# Changing a nanobody's side chains against a CopY family regulator

The surface this nanobody covered in the models was a mixed one: short strands, the loops beside them and the face of a helix, with hydrophobic side chains lying among acidic ones. It belongs to a CopY family transcriptional regulator from Bacillota, and the sequence may represent a single domain of that protein. All structures and binding effects described here were predicted by computation, with no experimental measurements.

Target sequence: MKRLPDAEFEIMKAVWKSQPPVSTNEIIAMLDSDKHWKPQTVLTLLVRLIERDFLTSEKVGRERTYTPLITEEMYLQSETEQFLGKHYNNSLVGLVNTLYKGGDISDEDIDDLKDWLSKRE

Starting nanobody: QVQLVESGGGLVQAGGSLRLSCTASGRNIIPPAMAWFRQAPGKERDRVSAINYEGNRIWYHDSVKGRFTISRDNAKNTVYLQMNSLKPEDTAVYYCAALVLLRGPGGSLDKYWGQGTQVTVSS

This is the structural model for those sequences.
Amino acid sequence: MKRLPDAEFEIMKAVWKSQPPVSTNEIIAMLDSDKHWKPQTVLTLLVRLIERDFLTSEKVGRERTYTPLITEEMYLQSETEQFLGKHYNNSLVGLVNTLYKGGDISDEDIDDLKDWLSKRE
Amino acid sequence: QVQLVESGGGLVQAGGSLRLSCTASGRNIIPPAMAWFRQAPGKERDRVSAINYEGNRIWYHDSVKGRFTISRDNAKNTVYLQMNSLKPEDTAVYYCAALVLLRGPGGSLDKYWGQGTQVTVSS
Repeated sequence: MKRLPDAEFEIMKAVWKSQPPVSTNEIIAMLDSDKHWKPQTVLTLLVRLIERDFLTSEKVGRERTYTPLITEEMYLQSETEQFLGKHYNNSLVGLVNTLYKGGDISDEDIDDLKDWLSKRE
Repeated sequence: QVQLVESGGGLVQAGGSLRLSCTASGRNIIPPAMAWFRQAPGKERDRVSAINYEGNRIWYHDSVKGRFTISRDNAKNTVYLQMNSLKPEDTAVYYCAALVLLRGPGGSLDKYWGQGTQVTVSS
């Protein structure tokens, strides 16, 4: 599967930041900062995420709760690999160069990267 | 590429047991989620059970709770479905499904299906 649509990804982020199993109301409350989320839209997107096997759900009493089947780490690993492959021909140096030329990363950021790389030897 | 192969189906008397297995094969794969579905003749395919990578988040359809147990062996990329107290209404083709992370350059995260294994429960 290619990447999630943005709206579905926002819902998955809310679920991954929660303490699953998480209720529909808890998910909606975590999304209130966007101020444009309608509850019926959230419910529709939750159904889609279940169909994708990203979530499973269970009714506990009167509430429906949701549990993720995939971790954020596993999803982002796939997203990053696809992005690098599609746009940078799998060149990490190419990505870093684009960010550096754009002024989006500092010399301090480069030094931090060098330090991280030296520790992984 | 990625293949899912089910085994363990067959004919069993009501009240009996069967154990299904499904192995995901492929180069540089991690299956973060694995699941069992079933489809009786003329019916839609229904989700039966699902399990995450660590085996600590498990789901069962209400019709099988207490009778079926899902488990997995990540060293073999294999998921199991232990089916106890089988009923004639459990008769179906059982399908393995997996959400599979292909690691490496141009990696992907896709859902794959097995070819199915027949389970028949006689009264």

Residues are numbered sequentially along each chain, not by an antibody numbering scheme. In the starting model, the nanobody's CDR1, CDR2 and CDR3 loops converged on target F54, L69, I70 and M74. CDR2 also lay against the strand containing T56, while CDR3 reached the helix carrying S78 and E81. Framework residues added salt bridges to target D53 and E58.

Each variant made one change to the running best, initially the starting nanobody, and was compared with it.

## 1. L109M

Binder L109, in CDR3, packed against target F54 and I70, and its backbone formed a hydrogen bond to S78. Replacing it with methionine gave a predicted loss, and the starting design remained the running best.

The variant could not be placed on the target with confidence, so its contacts are unknown. Methionine is also hydrophobic, but it is unbranched and more flexible, and it may have supported this part of the loop less well than leucine.

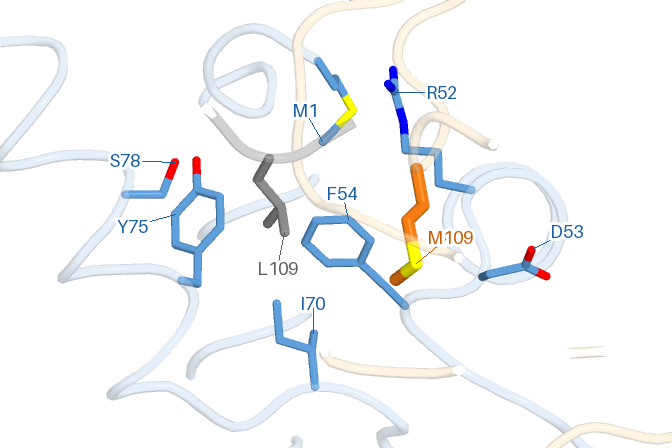
L109M, with the variant laid onto the earlier design's pose near target F54, I70 and S78, showing the old side chain in gray, the new one in orange and target residues in blue. These views use one predicted model apiece and draw its polar contacts as dashes; the text counts only contacts that most of the models share.

## 2. W59N

In CDR2, W59 rested on target T56 and hydrogen-bonded to the backbone of S57. The change to asparagine was favored by the calculation and became part of the running best.

N59 preserved both interactions and added a hydrogen bond to T56, as did the binder's framework residue R47. A small amide that can both donate and accept hydrogen bonds plausibly suited the polar groups along this strand.

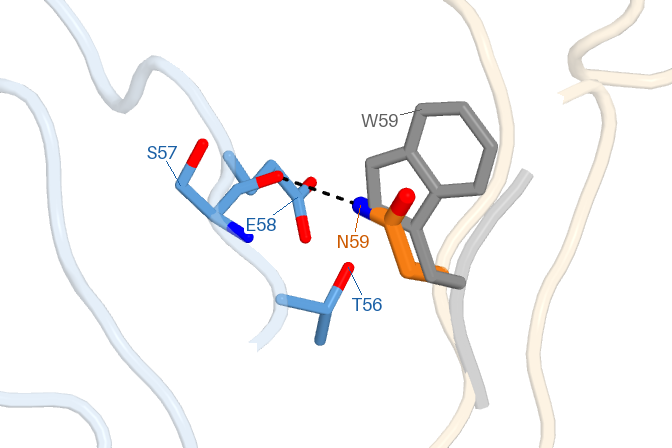
W59N beside target T56, S57 and E58.

## 3. S108R

S108 of CDR3 only grazed target S78 and Q82. Arginine here was predicted to diminish binding and was not retained.

No reliable binding arrangement emerged, leaving the cause uncertain. A long, charged side chain may have been hard to accommodate where a small serine had lain beside the helix.

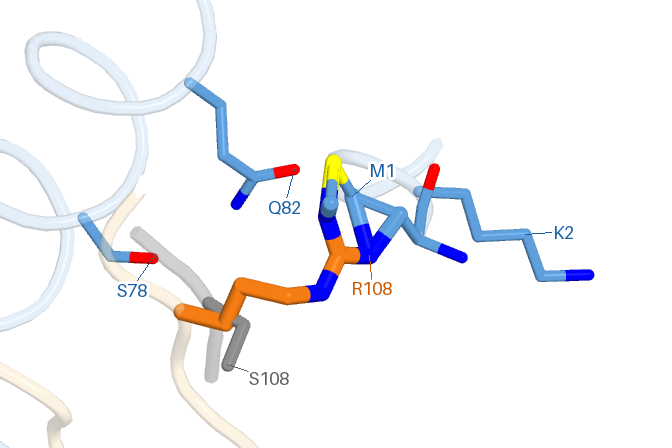
S108R near target M1, K2, S78 and Q82.

## 4. N59L

The binder's N59 lay against target T56 and hydrogen-bonded to both that residue and the S57 backbone. With leucine in its place, the predicted loss was large, so asparagine stayed.

The modelled complex was too uncertain to yield contacts. Leucine is close to asparagine in size, but its side chain cannot form hydrogen bonds. Both asparagine and tryptophan could donate one to the S57 backbone, which suggests that this ability mattered more than size.

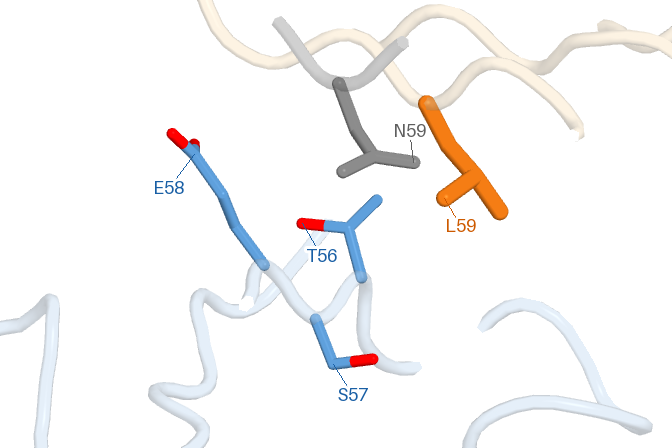
N59L alongside target T56, S57 and E58.

## 5. L101W

L101, in CDR3, packed against target S78. Tryptophan at this position was predicted to boost binding, and it joined N59 in the running best.

W101 spread across target M74, Q77, S78 and E81 and formed a hydrogen bond to E81. Elsewhere in the loop, binder R103 gained a salt bridge to E81, and L109 made contact with target Y75. The broad indole ring probably helped by covering neighboring turns of the helix while offering its NH to the glutamate.

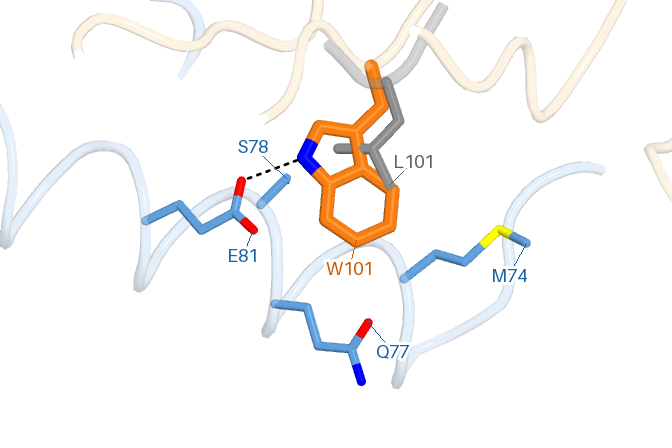
L101W with target M74, Q77, S78 and E81.

## 6. A35M

A35, in CDR1, made no consistent contact with the target. Lengthening it to methionine produced a predicted gain, and the change was carried forward.

M35 reached target D53, and binder A50 came to rest against L69. In exchange, binder L109 lost its contacts with I70 and Y75, and K111 stopped packing against D53. Methionine cannot pair with an aspartate's charge, so the benefit more likely came from filling space that alanine had left empty.

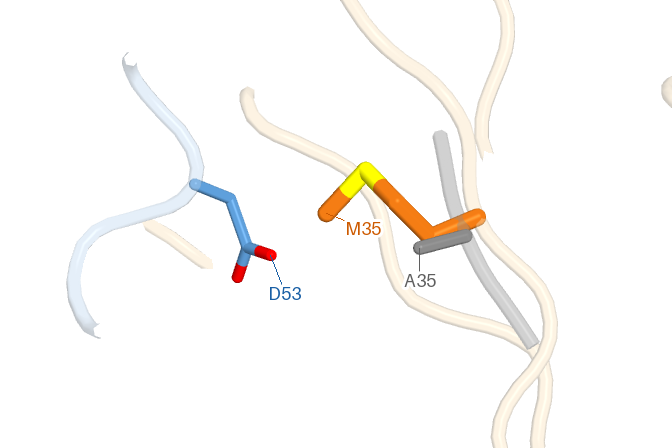
A35M next to target D53.

## 7. N52R

CDR2 residue N52 sat against target L69. Arginine was strongly disfavored by the calculation, and the running best was unchanged.

R52 still touched L69, but the nanobody shifted on the target. Binder R57 lost its contact with P68, and L99 lost its contact with F54. The longer side chain probably did not fit without displacing the surrounding interface.

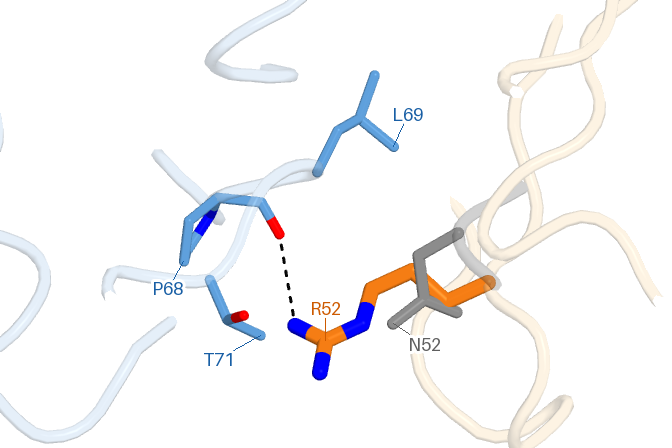
N52R near target P68, L69 and T71.

## 8. N59W

This variant restored the original tryptophan, now alongside M35 and W101. The N59 it replaced packed on target T56 and hydrogen-bonded to the S57 backbone. Predicted binding was essentially unchanged, and N59 remained in the running best.

W59 kept both interactions and also touched E58. Binder R47 exchanged its hydrogen bond to the L55 backbone for bonds to the backbones of I50 and E51, while K111 lost its bond to the E51 backbone. Asparagine's earlier advantage thus seemed to depend on the rest of the design. The feature common to both tolerated residues was the hydrogen bond to S57.

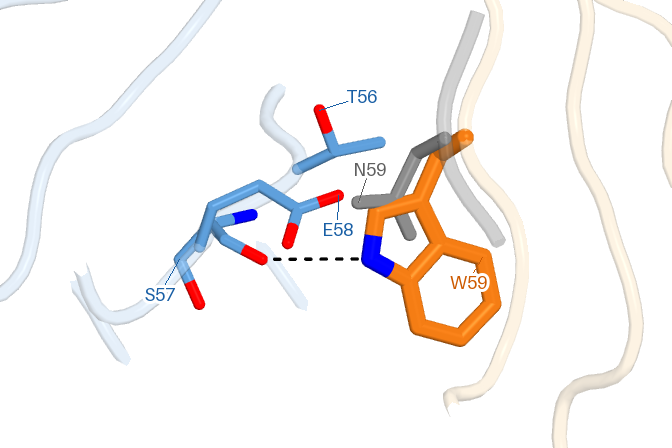
N59W beside target T56, S57 and E58.

## 9. A33I

The methyl group of A33, in CDR1, contacted target L69. Isoleucine was predicted to diminish binding sharply and was discarded.

I33 itself touched more of the target, reaching L69, I70 and M74, and some contacts appeared elsewhere, including a salt bridge from binder D62 to target R64. However, its neighbors lost their hold: binder P32 on I70, N52 on L69 and Y53 on M74. The branched side chain probably acted as a wedge in an already snug patch. More contacts at the changed residue did not amount to a better predicted interface.

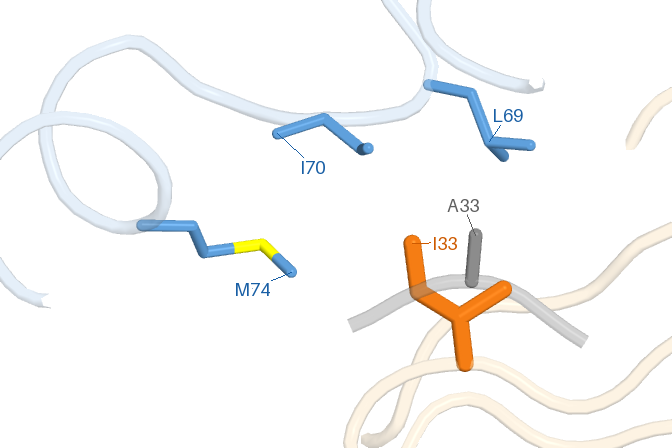
A33I with target L69, I70 and M74.

## 10. P105F

P105, in CDR3, leaned on target N90. The calculation showed no clear preference between phenylalanine and proline, so proline was kept.

F105 contacted E81 and L84 as well as N90, and binder G106 gained a backbone-to-backbone hydrogen bond with E81. The added contacts do not explain the neutral result, though losing proline's restraint on the loop might have offset them.

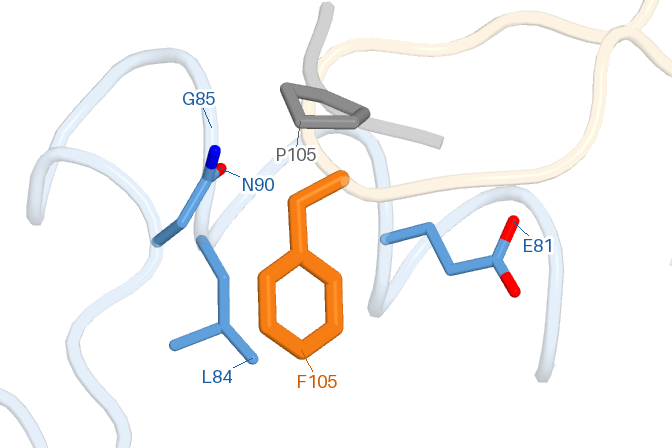
P105F near target E81, L84, G85 and N90.

## 11. Y53W

The ring of Y53, in CDR2, lay on target M74. Enlarging it to tryptophan left predicted binding about level, and tyrosine stayed.

W53 made the same contact and found no new partner. Methionine packs well against aromatic rings, and the smaller ring apparently already covered what was available.

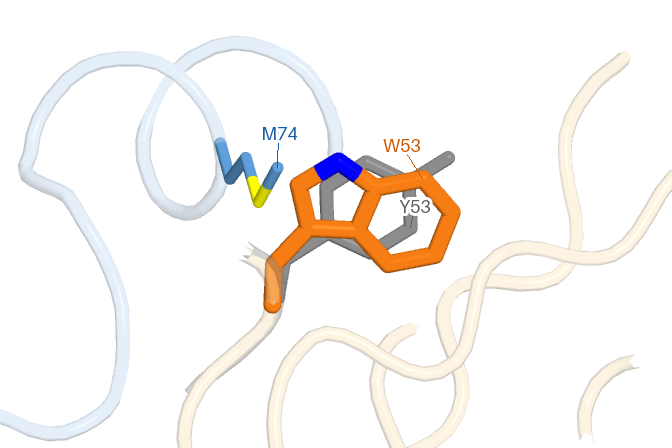
Y53W against target M74.

## 12. N52M

Binder N52, which contacted target L69, was changed this time to methionine. A large predicted loss followed, and the running best kept its asparagine.

M52 touched L69, I70 and T71, and binder R57 gained a contact with P20. These contacts alone do not account for the loss. Since uncharged methionine was strongly disfavored just as arginine had been, charge was unlikely to be the whole problem. The position may need asparagine's short length, or its amide may help shape CDR2.

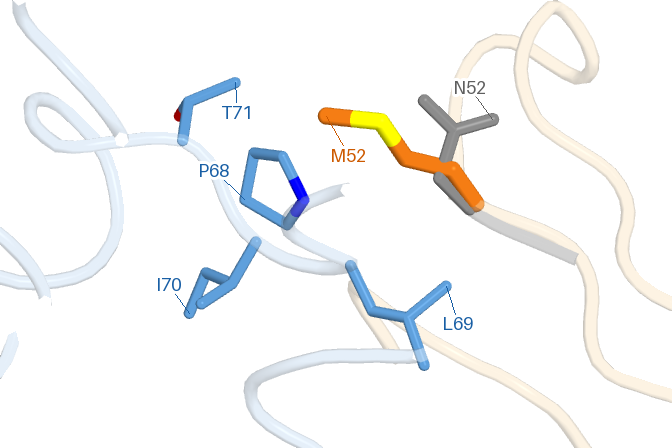
N52M near target P68, L69, I70 and T71.

## 13. R57G

R57 of CDR2 packed along target T67 and P68. Removing its side chain was disfavored by the calculation, so arginine was retained.

G57 made only glancing contact with T67 and L69. Binder L109 and K111 regained packing against I70 and D53, respectively, while K111 lost its hydrogen bond to the E51 backbone. Arginine had probably served as a long packing surface here, and glycine may also have loosened the loop.

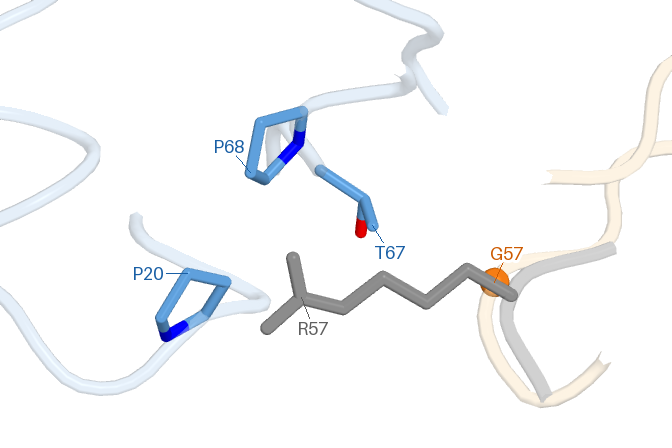
R57G beside target P20, T67 and P68.

## 14. Y53F

This change removed the hydroxyl from binder Y53, whose ring contacted target M74. It brought neither a clear predicted gain nor a loss, and the running best stood.

F53 still packed on M74. Together with the tryptophan variant, this suggested that an aromatic face was sufficient and the hydroxyl contributed little.

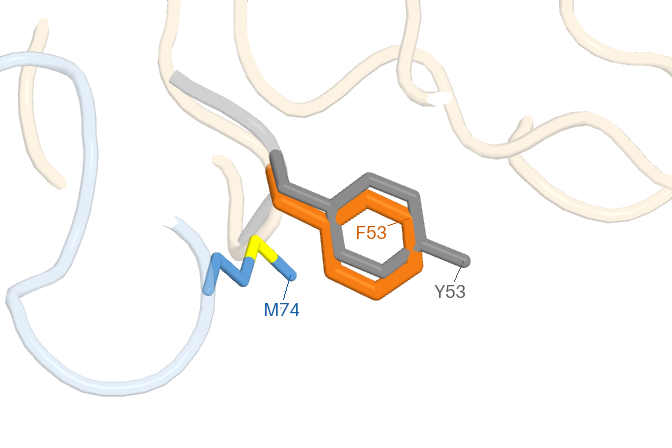
Y53F against target M74.

## 15. L102M

L102, in CDR3, only brushed target E81. Methionine made little difference to predicted binding and was not adopted.

M102 was just as marginally engaged with E81. With so little target surface within reach, exchanging one hydrophobic side chain for another probably had little to alter.

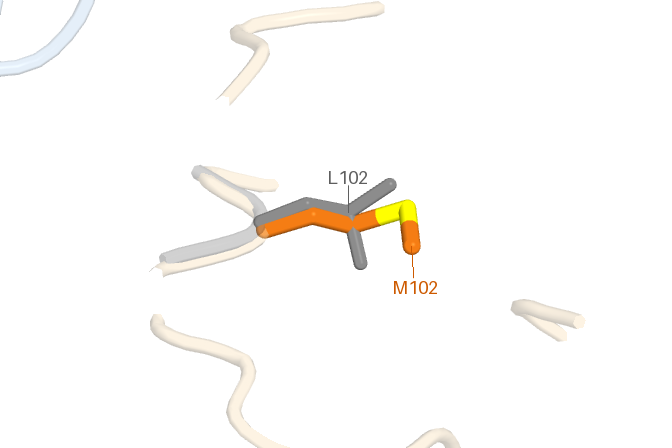
L102M, with no target residue close enough to be drawn.

## The resulting design

The best design overall carried A35M + W59N + L101W. It showed a large predicted gain over the starting nanobody, although confidence in its modelled interface was only moderate.

Final nanobody: QVQLVESGGGLVQAGGSLRLSCTASGRNIIPPAMMWFRQAPGKERDRVSAINYEGNRINYHDSVKGRFTISRDNAKNTVYLQMNSLKPEDTAVYYCAALVWLRGPGGSLDKYWGQGTQVTVSS

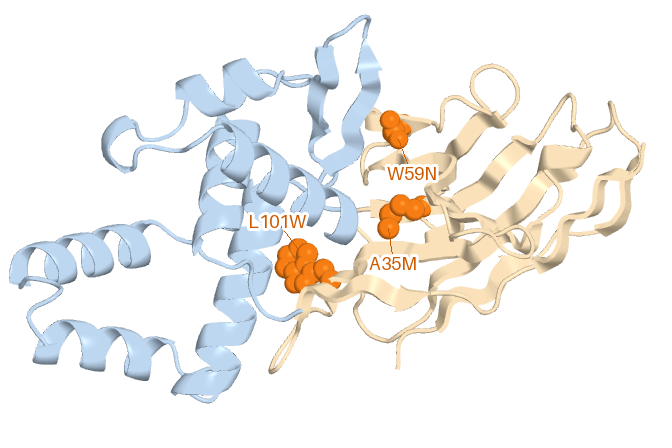
The whole final complex, with the target in pale blue, the binder in pale orange and the side chains that differ from the start as orange spheres.

## What the predictions favor on this target

The hydrophobic patch formed by target F54, L69, I70 and M74 was covered by binder P32, A33, A50, N52, Y53 and L99. Here the predictions favored keeping alanine at 33 and asparagine at 52, while any of the three aromatic residues tested served at 53.

Extra bulk was favored at two other binder positions: tryptophan at 101, spanning the target helix and hydrogen-bonding to E81, and methionine at 35, reaching D53. Along the target's strands, the calculations preferred a hydrogen-bond donor at binder position 59 for the S57 backbone, either asparagine or tryptophan, and arginine over glycine at 57 to cover T67 and P68.

Salt bridges completed the modelled interface, linking binder R47 and K111 to D53, K65 to E58 and R103 to E81, though those residues were never changed to test their contribution. The changes at binder positions 102 and 105 were tolerated without predicted benefit.

The predictions argued most strongly against enlarging binder residues 33 and 52 beside target L69, and against removing the hydrogen-bond donor at 59. They also disfavored glycine at 57, arginine at 108 and methionine at 109.